Client: The target is the CRISPR-associated endoribonuclease Cas2 from a Thermoprotei archaeon: MRVVVVFDIPVGYDWLRDELRERLKDFGGVFLQRSVYEIECDWSVFEKLLRVVESVLRKGAGRVDFIFPCGKCYSGIRVIGGELD

The starting design is a 78-residue minibinder: NPAGEPLEIVIRVSVPPGGRELRPSVYFYPASAWRRLRRAMLRIDEDDSLSEDEKTRRDSAAIDFAFARWARLLEERQ

Computed backbone of the complex, before any changes:
């Protein structure tokens, strides 16, 4: 499945932004534009990506939005601390 | 989806300054709204008069505005 990743890391957290970019690239992330990457992955890889992104954000602050091009993409998507059904 | 547009699922993961608990959220977002946000972010990036910090602040504001609007629409369900 294709996931678009938009990140928003506050001013003063450049080291965190750099780490996040490296982690996105580790998962096969492709640069689209400033603060926007695209990743082709399956559900199990996506779940790992979510855990890694959580780990990165906890070192500081920020938010990451995962946008799925299909509004009816239903393949076990989960949120940290919640569930998307 | 009143216009019949495809809706995109958005999963948000956020940690506020100060290291508080993660706040996951789910949004349903029209594809046209996402394209509009993406274009706005690109225009900010292309503005050579803005510093990197200013671009970051402008991006945050654009994202906040877009998602606050859609979050409100989701809350207005009948």
């Amino acid at each position: 499945m294709r996931v678009v990743v938009v990140f928003d890391i506050p001013v003063g957290y450049d080291w965190l932004r750099d780490e996040l970019r490296e982690r996105l690239k580790d998962f096969g992330g492709v640069f689209l534009q400033r603060s926007v990457y695209e990743i082709e992955c399956d559900w199990s890889v996506f779940e790992k990506l979510l855990r890694v992104v959580e780990s990165v954000l906890r070192k500081g602050a920020g938010r990451v939005d995962f946008i799925f091009p299909c509004g009816k993409c239903y393949s076990g998507i989960r949120v940290i601390g919640g569930e998307l059904d | 989806n009143p216009a019949g547009e495809p809706l995109e699922i958005v999963i948000r993961v956020s940690v506020p300054p100060g290291g508080r608990e993660l706040r996951p959220s789910v949004y349903f977002y029209p594809a046209s709204a996402w394209r509009r946000l993406r274009r706005a972010m690109l225009r900010i990036d292309e503005d050579d008069s803005l510093s990197e910090d200013e671009k970051t602040r402008r991006d945050s504001a654009a994202i906040d505005f877009a998602f606050a609007r859609w979050a409100r629409l989701l809350e207005e369900r009948q």

Where does it sit?

Consultant: Its first strand pairs with the target strand from Gly62 to Phe68, while two helices cover the neighbouring sheet face and the loop around target Arg34. Nothing here is measured; structures and outcomes alike are computed. Each step is compared with the baseline, the best design so far.

Client: If Glu8 to Tyr and Arg38 to Phe go into the binder, is the complex more or less stable?

Consultant: Far more stable, by prediction, so both enter the baseline. On the first helix, Phe38 gives up one of arginine's hydrogen bonds to target Gln33 but reaches target Val4, Val6 and Val36, a hydrophobic patch that plausibly suits a ring. On the first strand, Tyr8 rests against target Ile67 and Pro69, as glutamate does. Neither substitution can take sole credit.

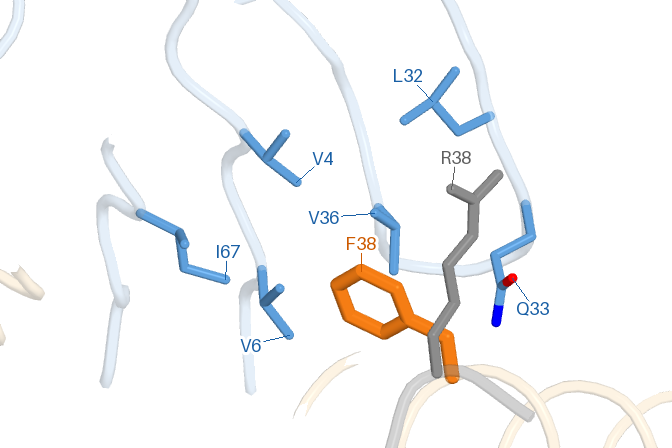
Arg38 to Phe near target Val4, Val6, Gln33 and Val36, with the old side chain gray, the new one orange and target residues blue. The close-ups each come from a single predicted structure, whose polar contacts are dashed; the text counts only contacts that most of the models share.

Client: Does binding get worse or better with Val13 to Lys and Asp64 to Asn?

Consultant: Much worse, the prediction says. Lys13, on the first strand, gains a salt bridge to target Glu54 but loses valine's contact with target Leu57. On the second helix, Asn64 reduces a salt bridge with target Arg63 to a hydrogen bond. Either loss could matter.

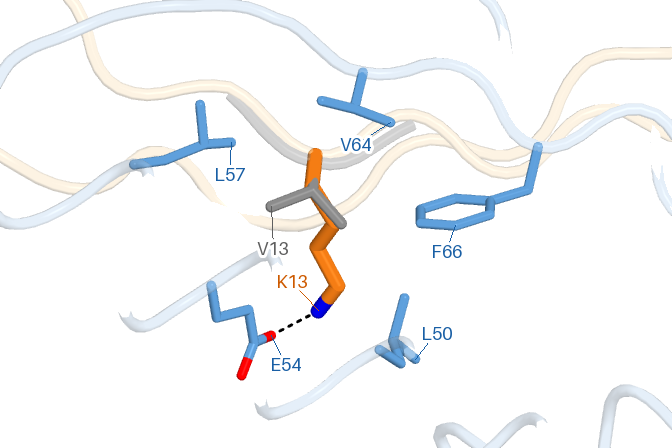
Val13 to Lys near target Leu50, Glu54 and Leu57.

Client: Do Arg20 to Lys and Lys55 to Val give better affinity than the baseline has?

Consultant: No, far poorer predicted affinity, and the variant cannot be placed reliably. In the baseline, loop residue Arg20 has no consistent partner and Lys55, on the second helix, only grazes target Arg34, so the contacts don't explain this.

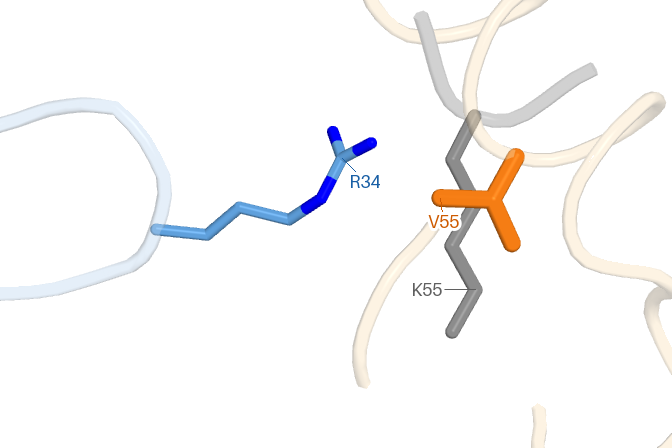
Lys55 to Val near target Arg34, with the variant laid onto the baseline's pose.

Client: Is the variant with Ile9 to Pro and Pro24 to Arg better, worse or the same?

Consultant: Better in predicted binding, and it becomes the baseline. Pro9 keeps the strand's backbone hydrogen bond to target Phe68 and trades contact with target Cys73 for Tyr74 and Ile77. On the second strand, where proline hardly reaches the target, Arg24 forms a salt bridge with target Glu54 and a hydrogen bond to the backbone of target Ile80. Both may contribute.

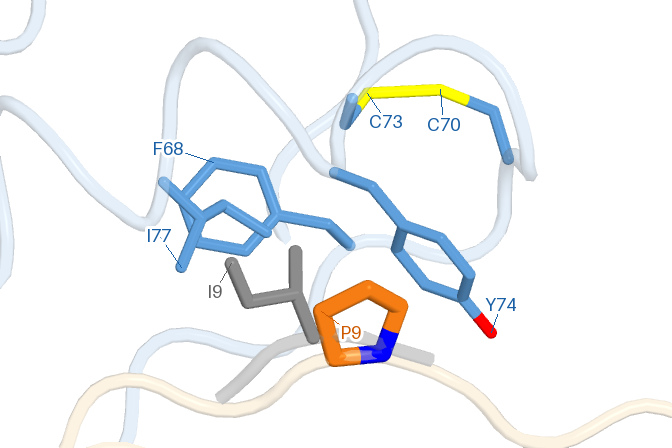
Ile9 to Pro near target Phe68, Cys73, Tyr74 and Ile77.

Client: Are Ile11 to Tyr and Pro17 to Val harmful or helpful to the complex?

Consultant: Roughly neutral as modelled, so the baseline stays. On the first strand, Tyr11 keeps target Phe66 and gains Leu50, but loses Phe46, Phe68 and Ile77. Loop residue Val17 adds target Pro10 alongside Ala61. Gains and losses may cancel.

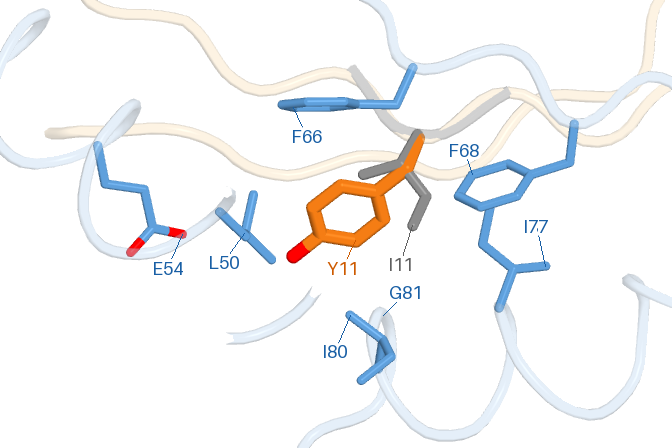
Ile11 to Tyr near target Leu50, Phe66, Phe68 and Ile77.

Client: How do Met41 to Ile and Asp64 to Asn affect the thermodynamic favourability of binding?

Consultant: It is predicted to fall sharply. On the first helix, position 41 shifts from target Val6 to Val36, and beta-branched isoleucine generally suits helices less well. Asn64 again forfeits the salt bridge to target Arg63, which makes that charge a suspect.

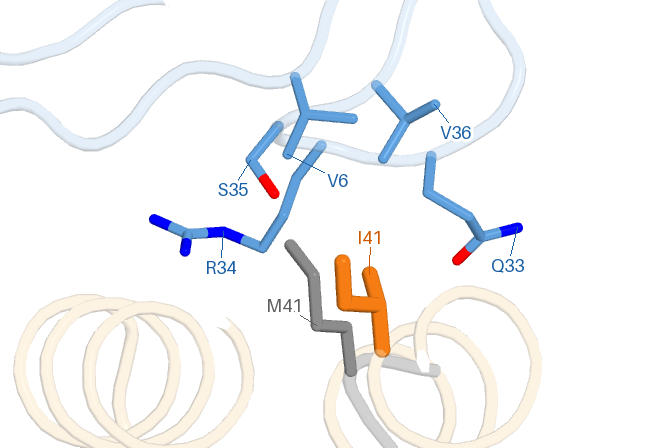
Met41 to Ile near target Val6 and Val36.

Client: With Arg24 to Val and Asp45 to Glu, is the complex more or less stable?

Consultant: Less stable, as computed. Valine cannot make arginine's polar links to target Glu54 and Ile80. Glu45, on the first helix, adds a hydrogen bond to the backbone of target Arg34, apparently too little to compensate.

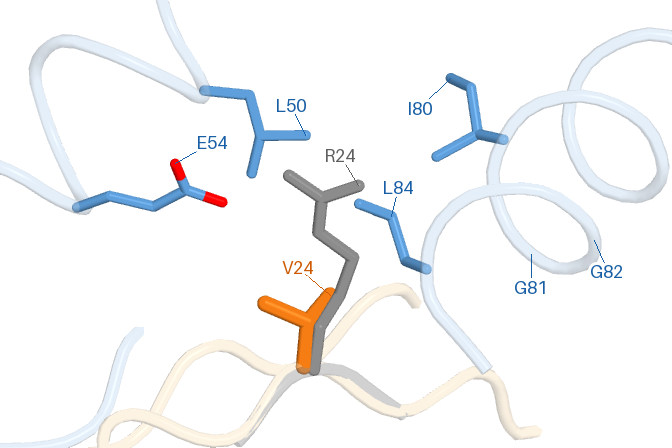
Arg24 to Val near target Glu54, Ile80 and Gly81.

Client: Does binding get worse or better with Tyr8 to Glu and Arg24 to Pro?

Consultant: Worse is the prediction. Both restore starting residues. Glu8 keeps target Pro69 but loses Ile67 and Phe68, while Pro24 gives up the links to target Glu54 and Ile80. This again suggests that Arg24 is useful.

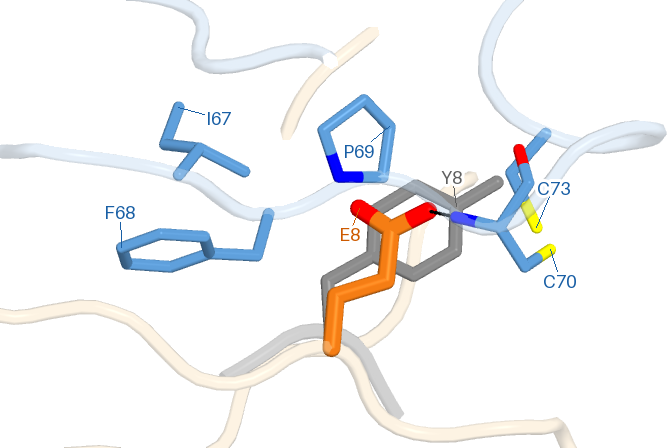
Tyr8 to Glu near target Ile67, Phe68 and Pro69, with the old binder laid onto the new pose.

Client: Do Phe28 to Arg and Leu42 to Lys improve affinity over the baseline?

Consultant: Yes, predicted affinity is better, and both are carried forward. Arg28, on the second strand, leaves target Tyr74 and just brushes Asp85. Lys42, on the first helix, loosens contact with target Gln33, while binder Phe38 shifts from target Val4 toward Leu32 and Gln33. These contacts don't clearly explain the gain.

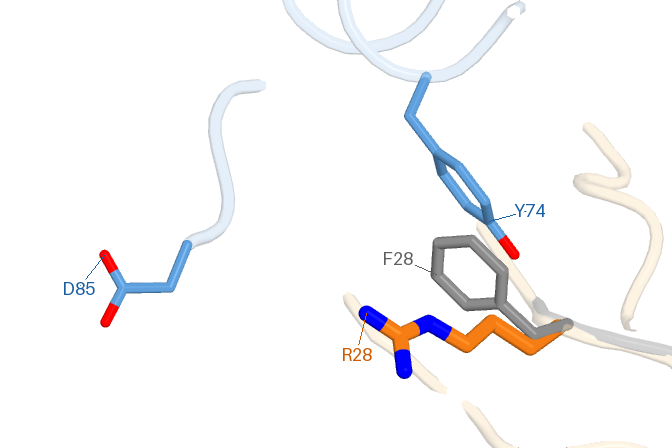
Phe28 to Arg near target Tyr74 and Asp85.

Client: Is Tyr8 to Pro with Lys55 to Arg better, worse or the same for binding?

Consultant: Worse, as modelled. Pro8 loses nearly all of tyrosine's packing against target Ile67, Phe68 and Pro69. Arg55 lies against target Arg34 as lysine does, so the missing aromatic ring is the more visible explanation.

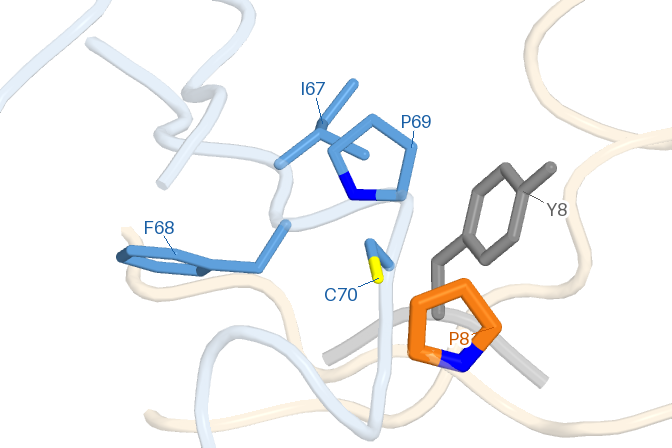
Tyr8 to Pro near target Ile67, Phe68 and Pro69.

Client: Are Glu52 to Arg and Phe67 to Tyr harmful or helpful?

Consultant: Harmful, by prediction. Both sit on the second helix. Arg52 loses the salt bridge to target Arg34, which probably outweighs the hydrogen bond that Tyr67 adds to target Asp65.

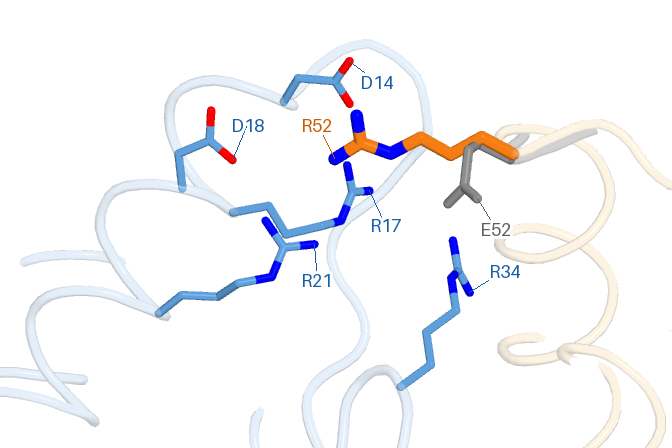
Glu52 to Arg near target Arg17, Arg21 and Arg34.

Client: What happens to the favourability of binding with Pro16 to Ala and Lys55 to Leu?

Consultant: It is expected to go down. Loop position 16 only skims target Gly60 and Ala61 either way, though alanine may make the loop more flexible. Leu55 loses most of lysine's contact with target Arg34.

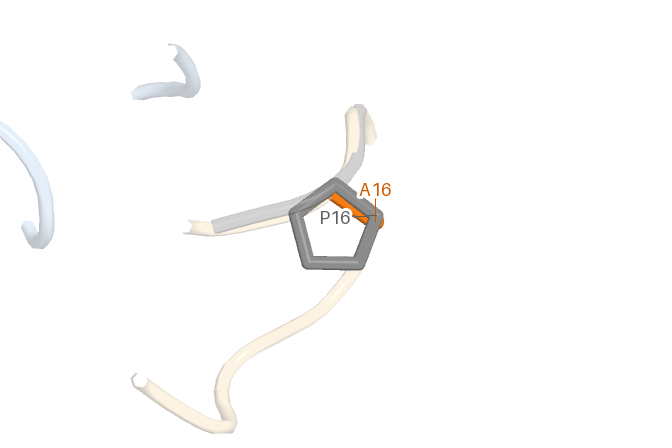
Pro16 to Ala, with no target residue close enough to be drawn.

Client: If Pro9 to Met and Asp59 to Trp go in, is the complex more or less stable?

Consultant: Far less stable in the prediction. Met9 keeps target Phe68 but loses Tyr74 and Ile77. On the second helix, Trp59 lies against target Arg34 and Ser35, but bulk seems a poor replacement for aspartate's salt bridge to that arginine.

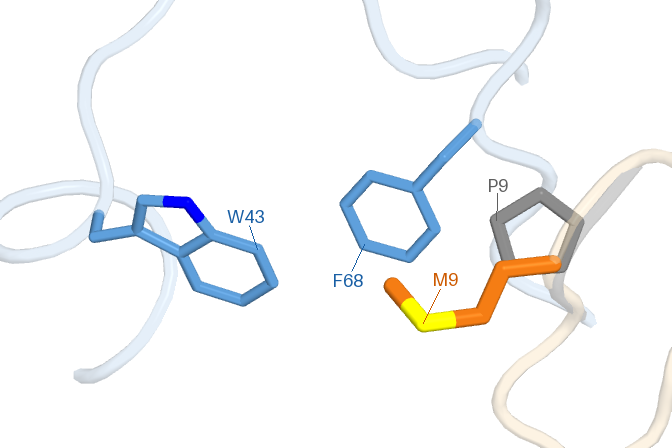
Pro9 to Met near target Trp43 and Phe68, with the old binder laid onto the new pose.

Client: Does binding get worse or better with Pro9 to Tyr and Pro17 to Tyr?

Consultant: Worse, as computed. Tyr9 retains target Tyr74, Ile77 and the backbone hydrogen bond, but no longer packs against target Phe68. Tyr17 moves from target Ala61 to Pro10. Losing the prolines' rigidity may also cost something.

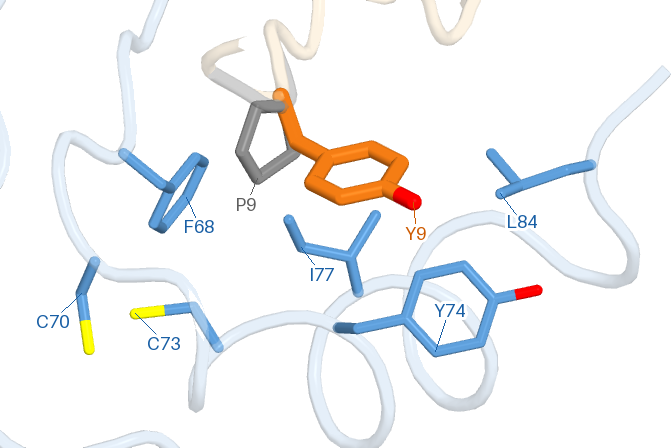
Pro9 to Tyr near target Phe68, Tyr74 and Ile77.

Client: Do Glu52 to Arg and Ser60 to Asp give better affinity than the baseline has?

Consultant: No, much poorer predicted affinity. Arg52 loses its hold on target Arg34. On the same helix, Asp60 loses serine's hydrogen bond to target Asp8, plausibly because the two carboxylates repel.

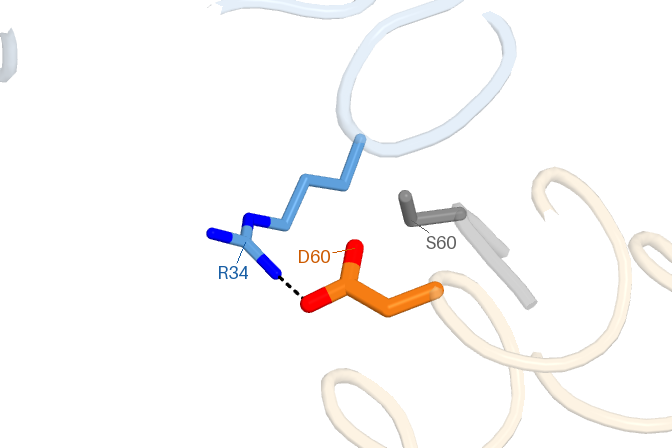
Ser60 to Asp with target Arg34, the old binder laid onto the new pose.

Client: Is Ile11 to Leu with Lys55 to Tyr better, worse or the same for binding?

Consultant: Far worse, as modelled. Leu11 gains target Leu50 but loses Phe68 and Ile77, while Tyr55 still lies against target Arg34. Tyr11 loses those same contacts in a roughly neutral step, so they alone don't explain the drop.

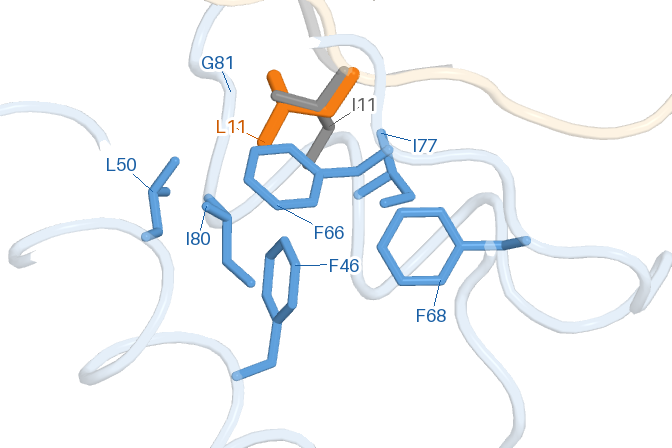
Ile11 to Leu near target Phe46, Leu50, Phe66 and Phe68.

Client: Which design is best overall?

Consultant: The one carrying Tyr8, Pro9, Arg24, Arg28, Phe38 and Lys42. It is predicted to bind far better than the start, with a confidently modelled interface: NPAGEPLYPVIRVSVPPGGRELRRSVYRYPASAWRRLFRAMKRIDEDDSLSEDEKTRRDSAAIDFAFARWARLLEERQ

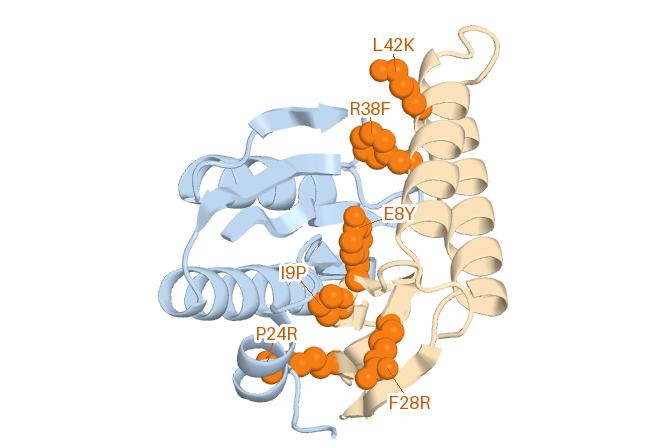
The final complex, with the target pale blue, the binder pale orange and side chains that differ from the start as orange spheres.

Client: What does this target want from a binder?

Consultant: The substitutions come in pairs, so individual roles are inferred. The predictions favor a paired strand with an aromatic ring at binder position 8, proline at 9 and hydrophobic side chains at 11 and 13. They also favor an aromatic at 38 near target Val36, and arginine at 24 reaching target Glu54. Arg28 and Lys42 are favored together, for unclear reasons.

On the binder's second helix, they favor acids at 52 and 59 for target Arg34, an acid at 64 for target Arg63, and a small hydrogen-bond donor at 60 for target Asp8. They argue against removing those salt bridges or facing that aspartate with another acid. Every step replacing binder Lys55 is also predicted to weaken binding, so it is safer kept.